The target is a PadR N-terminal domain-containing transcription regulator from the Bacteroidota/Chlorobiota group.

Target sequence: MYICHMYSSELIKGTLKTIVLNLLKEQGRMYGYEITQRVKELTDEKIQITEGALYPTLHSLEKQGQLKTEKEYIGKRVRKYYSLTEEGKVMADERVNEFADFINTMKFLLDLKGGINNA

Starting nanobody, numbered sequentially along the chain: EVQLVESGGGLVQPGGSLRLSCAASGRSISSYFMAWYRQAPGKGRELVAGITPGGTTIYADSVKGRFTISRDNAKNTLYLQMNSLRPEDTAVYYCAARKPSGGPRRPGDPSSYDYWGQGTLVTVSS

The two are predicted to dock like this:
């Protein structure tokens, strides 16, 4: 089975906080596995967040006051849910806006230096 | 270059209301994070409220439920509706704007803002 880690870690580096914050803003509270599955689904499996990348990212965002957590018992299991704080909602918007601006900048740059085209 | 000019300040009794406006010129502020700050005598500037281009808001705990930030991109103007005013709200109120570029920065960090207005005085006195 083909697993879409198609993008290099270098290309995805630095986008995880943006992805996580935006997903939580759009979806509400989520637990860790749910985050990985939703990102996989929304990106047509092109982005698969590993647990090794996800949980340090969640911890960093919680430490910085952008996420809050709550525990919920489902039978004998404990599930840790993450959701945005008020500051986290603002930071999600800020990160998406910056990233959109970056994408437009790179599109302009690469089109100016780009491959084969007729203009 | 963006220029910000606040208006609407004045003297009001406790429990009263004021509406502050911040008119922007030079560029559209539609893509900017916009904020109201205030500075009481002898104190530093503090975030009162902020609003993203998409309409997501944040408020200082001391003003939640009493103040409402809004923006009108067609008029290139930011607003602060202040209800149930208290003597503790007495301050010079500043409009601030931040470009979308330059990295993610906390709304409460005054050094992260690119443009500031000159301020409008609000006095709440009994």
């Amino acid at each position: 089975m083909y697993i879409c880690h198609m993008y290099s870690s270098e290309l995805i580096k630095g986008t995880l906080k943006t992805i996580v914050l935006n997903l939580l803003k759009e979806q509400g509270r989520m637990y860790g596995y749910e985050i990985t599955q939703r990102v996989k689904e929304l990106t047509d499996e092109k982005i698969q967040i590993t647990e090794g990348a996800l949980y340090p990212t969640l911890h960093s965002l919680e430490k910085q006051g952008q996420l809050k957590t709550e525990k919920e018992y489902i039978g004998k299991r404990v599930r840790k849910y993450y959701s945005l704080t008020e500051e986290g909602k603002v930071m999600a918007d800020e990160r998406v806006n910056e990233f959109a601006d970056f994408i437009n900048t790179m599109k302009f740059l690469l089109d100016l230096k780009g491959g084969i085209n007729n203009a | 270059e963006v220029q910000l000019v606040e208006s609407g300040g004045g003297l009001v009794q406790p429990g009263g209301s004021l509406r502050l406006s911040c008119a922007a010129s030079g560029r559209s502020i539609s893509s900017y994070f916009m904020a109201w700050y205030r500075q009481a005598p002898g104190k530093g500037r503090e975030l009162v409220a902020g609003i993203t281009p998409g309409g997501t808001t944040i408020y200082a705990d001391s003003v939640k439920g009493r103040f409402t930030i809004s923006r009108d991109n067609a008029k290139n103007t930011l607003y602060l509706q202040m209800n149930s005013l208290r003597p503790e709200d007495t301050a010079v109120y500043y409009c601030a704007a931040r470009k979308p570029s330059g990295g993610p920065r906390r709304p409460g960090d005054p050094s992260s803002y690119d443009y500031w207005g000159q301020g409008t005085l609000v006095t709440v006195s009994s």

Every structure and binding outcome here is predicted, not measured.

## Design 1: T56→P and R98→F

The predicted verdict on T56→P with R98→F is reduced binding. In the starting binder, T56 in CDR2 hydrogen-bonds to target K25 and D93, while R98 in CDR3 forms a salt bridge with target E94. Neither replacement can make those bonds, but the variant has no reliable pose and either edit could be responsible.

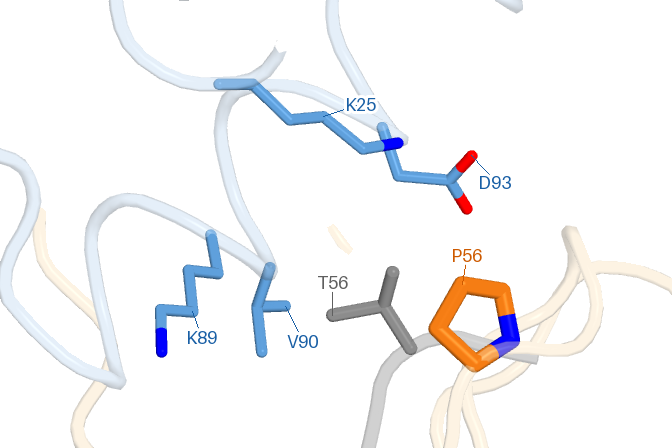
T56→P near K25, K89, V90 and D93, with the old side chain gray, the new one orange and target residues blue. Throughout, dashed lines are the polar contacts of just the one model drawn; the text follows the consensus of the predictions, so the two can differ.

## Design 2: R98→S

With R98→S alone, the binder is a weaker predicted hit than the baseline, still the starting sequence. Serine is short and uncharged, so the lost salt bridge to target E94 is the likely cost, though the variant cannot be placed confidently.

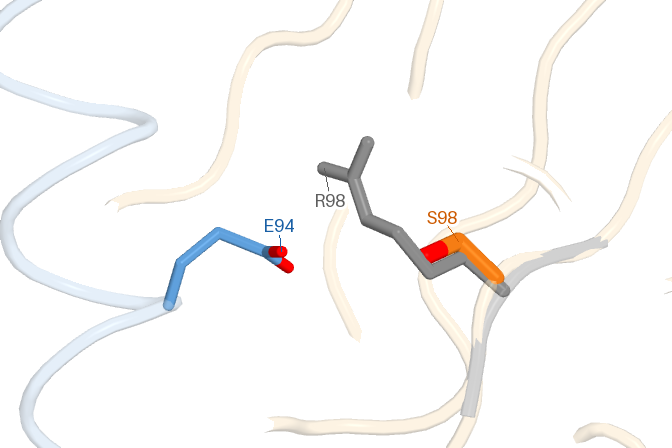
R98→S overlaid on the earlier pose, beside target E94.

## Design 3: P104→A

According to the structural model, P104→A increases binding, and it becomes the baseline. The CDR3 proline rests against target M91 and R95, whereas alanine only grazes M91. The benefit may come from letting the loop resettle: binder S101 gains hydrogen bonds to target E94, and R106 meets target M91. Hydrogen bonds to target K25 and E98 are lost along the way.

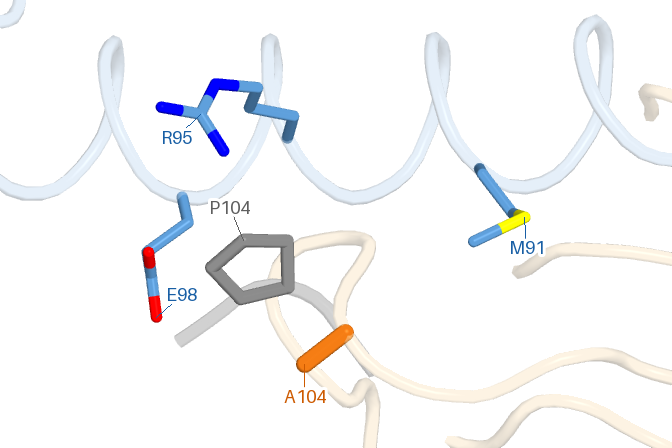
P104→A with target M91, R95 and E98.

## Design 4: F33→L and R105→F

The computed outcome of F33→L with R105→F is a large loss of binding. F33 in CDR1 lies against target V90, while R105 in CDR3 only brushes target M91 and E94. Leucine may cover the valine less well than a ring does, but there is no dependable pose, and the edits cannot be separated.

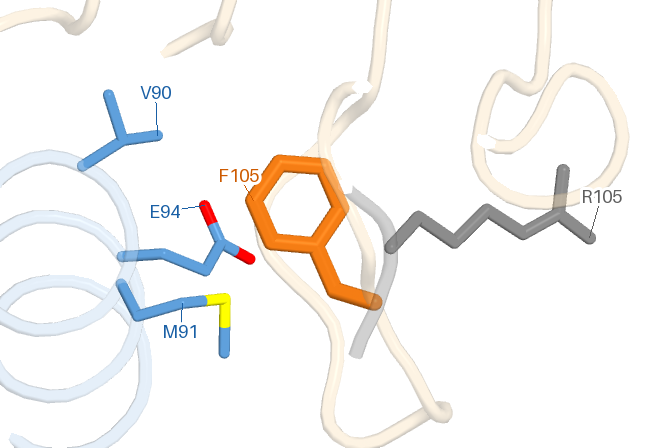
R105→F with target V90, M91 and E94.

## Design 5: T56→N and G103→R

The predicted affinity with T56→N and G103→R trails that of the baseline. N56 hydrogen-bonds to target D93 but gives up threonine's packing against K89, V90 and D93, and R103 in CDR3 hardly reaches the target. Binder S101 also loses its bonds to target E94. These losses seem to outweigh new contacts from binder Y59 and A104.

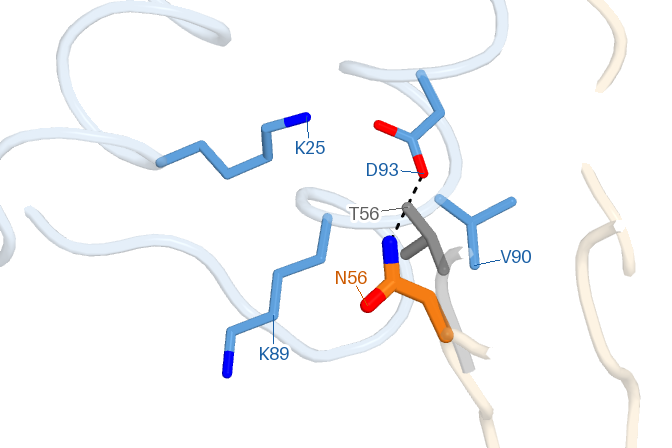
T56→N with target K25, K89, V90 and D93.

## Design 6: T52→D and P107→N

The variant with T52→D and P107→N probably binds far less strongly. T52 in CDR2 sits against target V90 and hydrogen-bonds to D93, while P107 in CDR3 covers target E87, V90 and M91. No convincing complex emerges. Aspartate would face a like charge and asparagine would put a polar group on a largely nonpolar patch, so both are suspect.

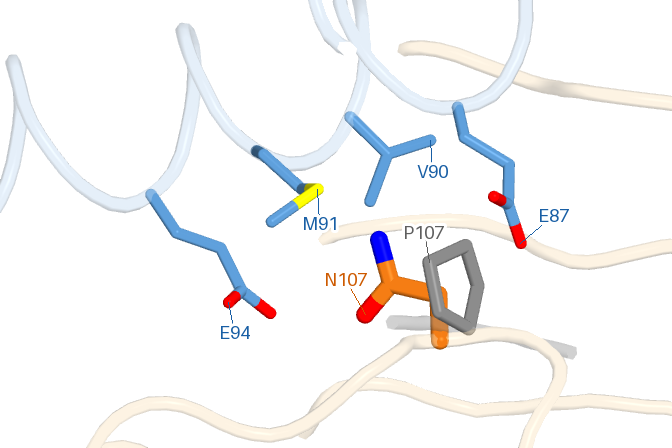
P107→N overlaid on the earlier pose, with target E87, V90, M91 and E94.

## Design 7: G54→N and S101→F

The modelled verdict on G54→N with S101→F is improved binding, and both edits carry forward. In CDR2, glycine scarcely reaches target D93, whereas N54 packs against it and hydrogen-bonds to target N97. In CDR3, F101 gives up serine's bonds to target E94 and only skims E98, while binder R106 regains a bond to the backbone of target Q64. Asparagine offers the more obvious explanation, but neither edit is tested alone.

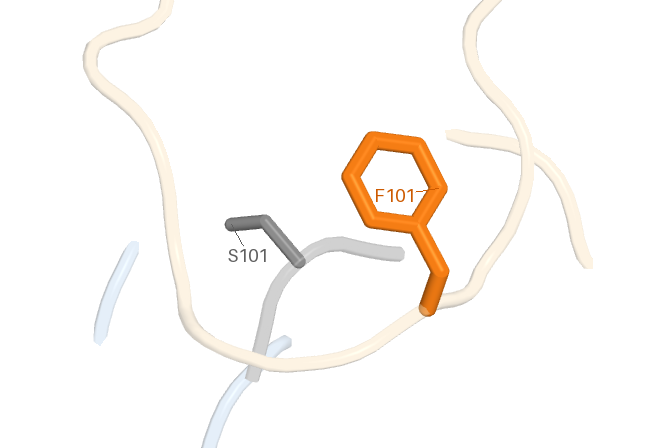
S101→F with the old binder overlaid on the new pose and no target residue near enough to draw.

## Design 8: R106→G

With R106→G, the binder is a weaker predicted hit than the baseline. This CDR3 arginine both forms a salt bridge with target E87 and bonds to the backbone of target Q64. Glycine does neither, and binder T56 and I58 lose some packing too. A few new contacts elsewhere apparently cannot compensate.

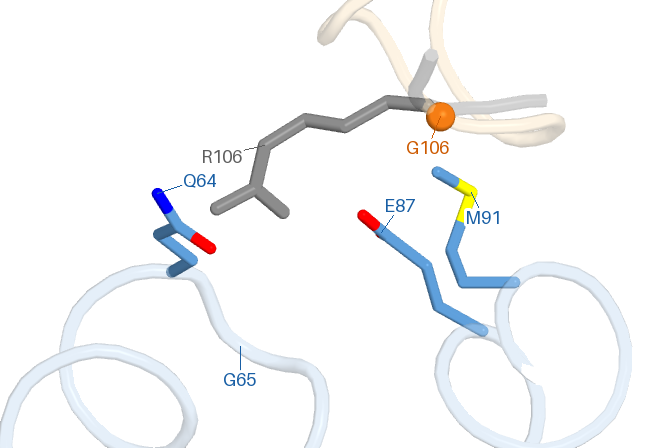
R106→G with target Q64, G65, E87 and M91.

## Design 9: I58→V

In the structural model, I58→V decreases binding. The CDR2 isoleucine spans target E86, E87 and V90, and valine, one carbon smaller, no longer reaches E87. That reach seems to matter, even though framework K64 of the binder gains a salt bridge to target E86.

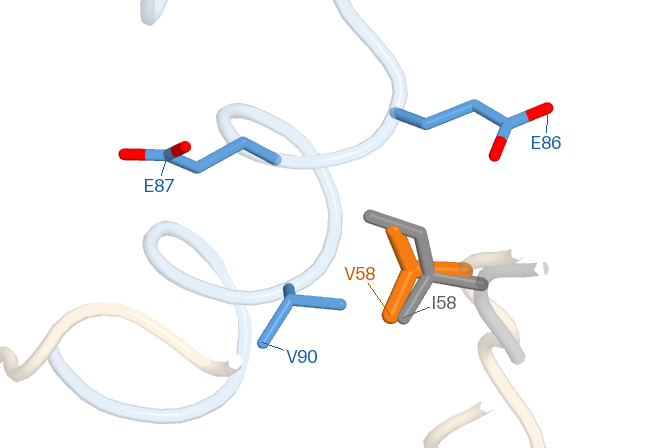
I58→V with target E86, E87 and V90.

## Design 10: T52→W and T56→Y

The expected outcome of T52→W with T56→Y is a large loss of binding. Both threonines touch target V90 and hydrogen-bond to D93 in the baseline. Two bulky rings probably cannot fit where CDR2 lies so close to the helix, although no trustworthy pose confirms a clash.

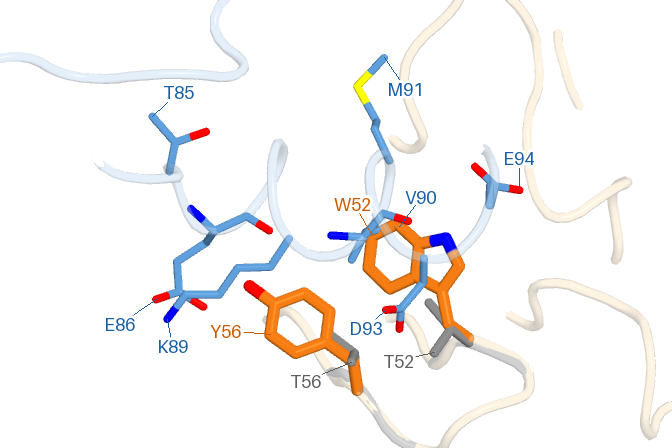
T52→W and T56→Y overlaid on the earlier pose, with target residues including K89, V90 and D93.

## Design 11: N54→R

The computed affinity conferred by N54→R trails that of the baseline. Arginine still packs against target D93, but forms no salt bridge with it and loses the hydrogen bond to target N97. This suggests that a well-placed amide is worth more here than a positive charge.

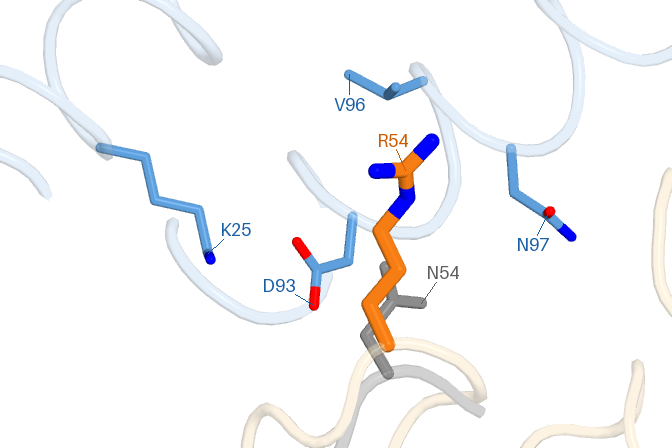
N54→R with target K25, D93, V96 and N97.

## Design 12: T56→D and R98→G

The variant with T56→D and R98→G is predicted to bind much less strongly. It has no reliable placement, but aspartate would put a negative charge beside target D93, threonine's hydrogen-bond partner. Glycine also removes the salt bridge to target E94, already implicated by R98→S.

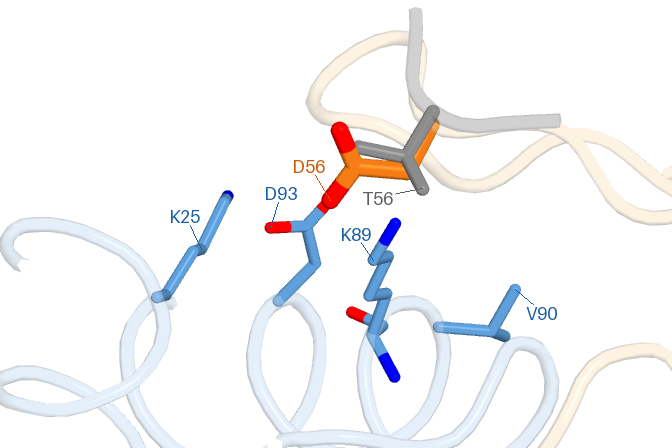
T56→D overlaid on the earlier pose, with target K25, K89, V90 and D93.

## Design 13: A104→I and R106→H

The predicted verdict on A104→I with R106→H is sharply reduced binding. Histidine is shorter than arginine and mostly neutral, so it is unlikely to hold both target E87 and Q64. Branched isoleucine may also fit poorly where alanine meets target M91. With the pose uncertain, both explanations remain tentative.

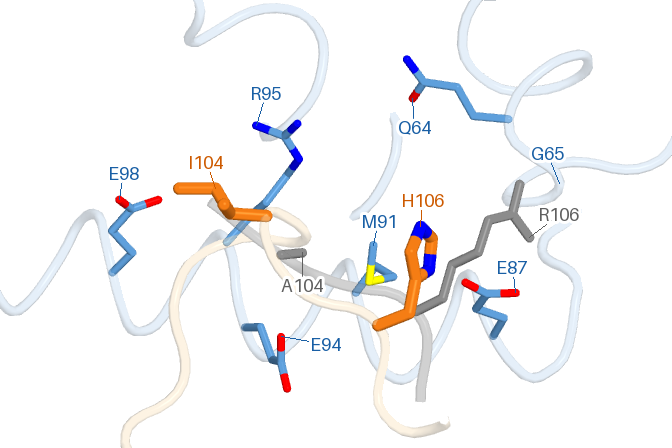
A104→I and R106→H with target residues including Q64, E87 and M91.

## Design 14: F33→R and G103→H

With F33→R and G103→H, the binder is a far weaker predicted hit than the baseline. Arginine would set a charge against nonpolar target V90. The backbone of G103 bonds to target E98 in the baseline, perhaps through a conformation that suits glycine. The variant finds no convincing pose, and either edit could be the cause.

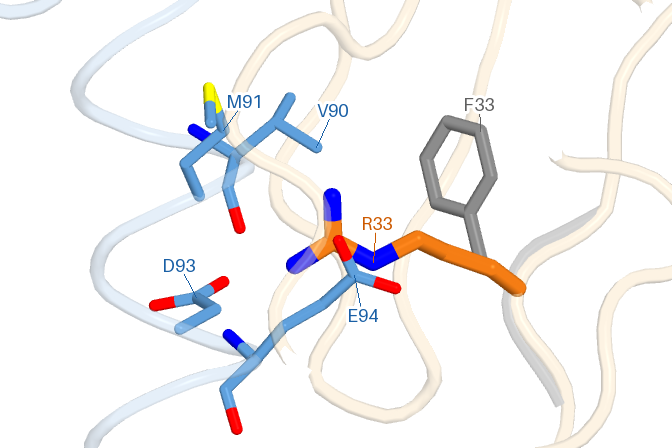
F33→R overlaid on the earlier pose, with target V90, M91, D93 and E94.

## Design 15: G102→K and R105→Y

According to the model, G102→K with R105→Y decreases binding. In CDR3, Y105 gains packing against target V90 and M91, while K102 finds no steady partner. Binder R106, however, loses its bond to target Q64 and its packing against E87. The added nonpolar contact may come at the price of unsettling this neighbour.

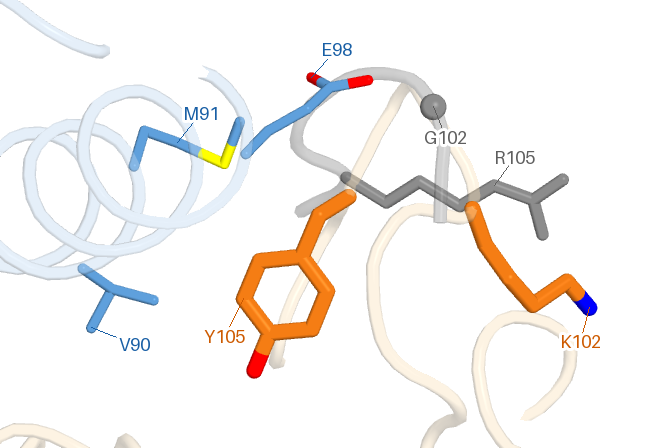
G102→K and R105→Y with target V90, M91 and E98.

## Design 16: T52→R

The computed outcome of T52→R is a large loss of binding. Acidic target D93 might seem a natural partner for arginine, yet no credible complex forms. With aspartate and tryptophan also faring badly in paired edits, this position probably depends on threonine's compact fit against target V90 and its hydrogen bond to D93.

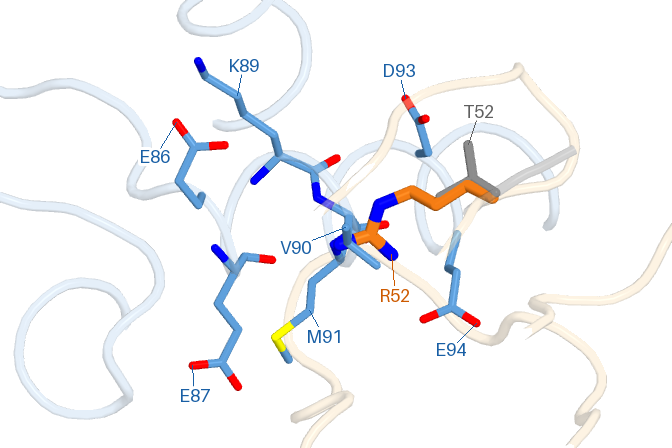
T52→R overlaid on the earlier pose, with target residues including V90, D93 and E94.

## Design 17: P53→A and A104→Y

The predicted affinity with P53→A and A104→Y exceeds that of the baseline, and both edits are kept. Position 53 in CDR2 only grazes target N97 before and after. Where A104 contacts just target M91, tyrosine covers E87, V90 and M91 and hydrogen-bonds to E87. Binder K64 also regains its salt bridge to target E86, while T56 slips off target V90. A ring with a polar tip suits this mixed surface and is the likelier contributor, though the edits are not separated.

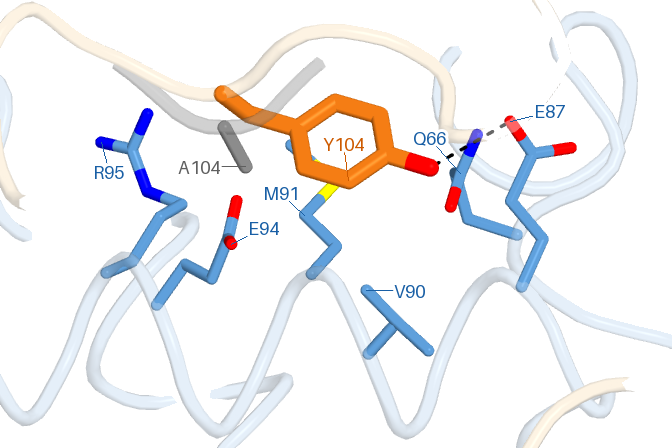
A104→Y with target residues including E87, V90 and M91.

## What this target wants

Design 17 is the best overall, carrying P53→A, G54→N, S101→F and P104→Y (by way of alanine). It is predicted to bind far better than the start, with moderate confidence in its interface.

Final sequence: EVQLVESGGGLVQPGGSLRLSCAASGRSISSYFMAWYRQAPGKGRELVAGITANGTTIYADSVKGRFTISRDNAKNTLYLQMNSLRPEDTAVYYCAARKPFGGYRRPGDPSSYDYWGQGTLVTVSS

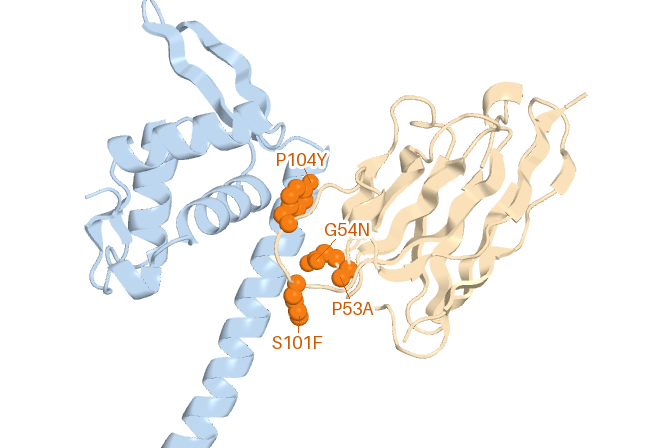
The final complex, with the target pale blue, the binder pale orange and side chains changed from the start as orange spheres.

The predictions favor a binder that covers target V90 and M91 and offers polar partners to the acidic residues around them. On the binder, F33 and I58 supply nonpolar packing, and Y104 combines packing with a hydrogen bond. CDR2 does best with compact, neutral hydrogen-bonding side chains: T52 and T56 at target D93, and N54 at target N97. CDR3 does best with long, positive ones at R98 and R106, reaching target E94 and E87.

The predictions disfavor replacing those arginines, shortening I58, or putting arginine at binder position 52 or 54. Paired edits also caution against replacing F33 and against acidic or bulky residues at 52 and 56. Although the site is acidic, every design that introduces a new arginine or lysine fares worse, so fit appears to matter more than extra positive charge.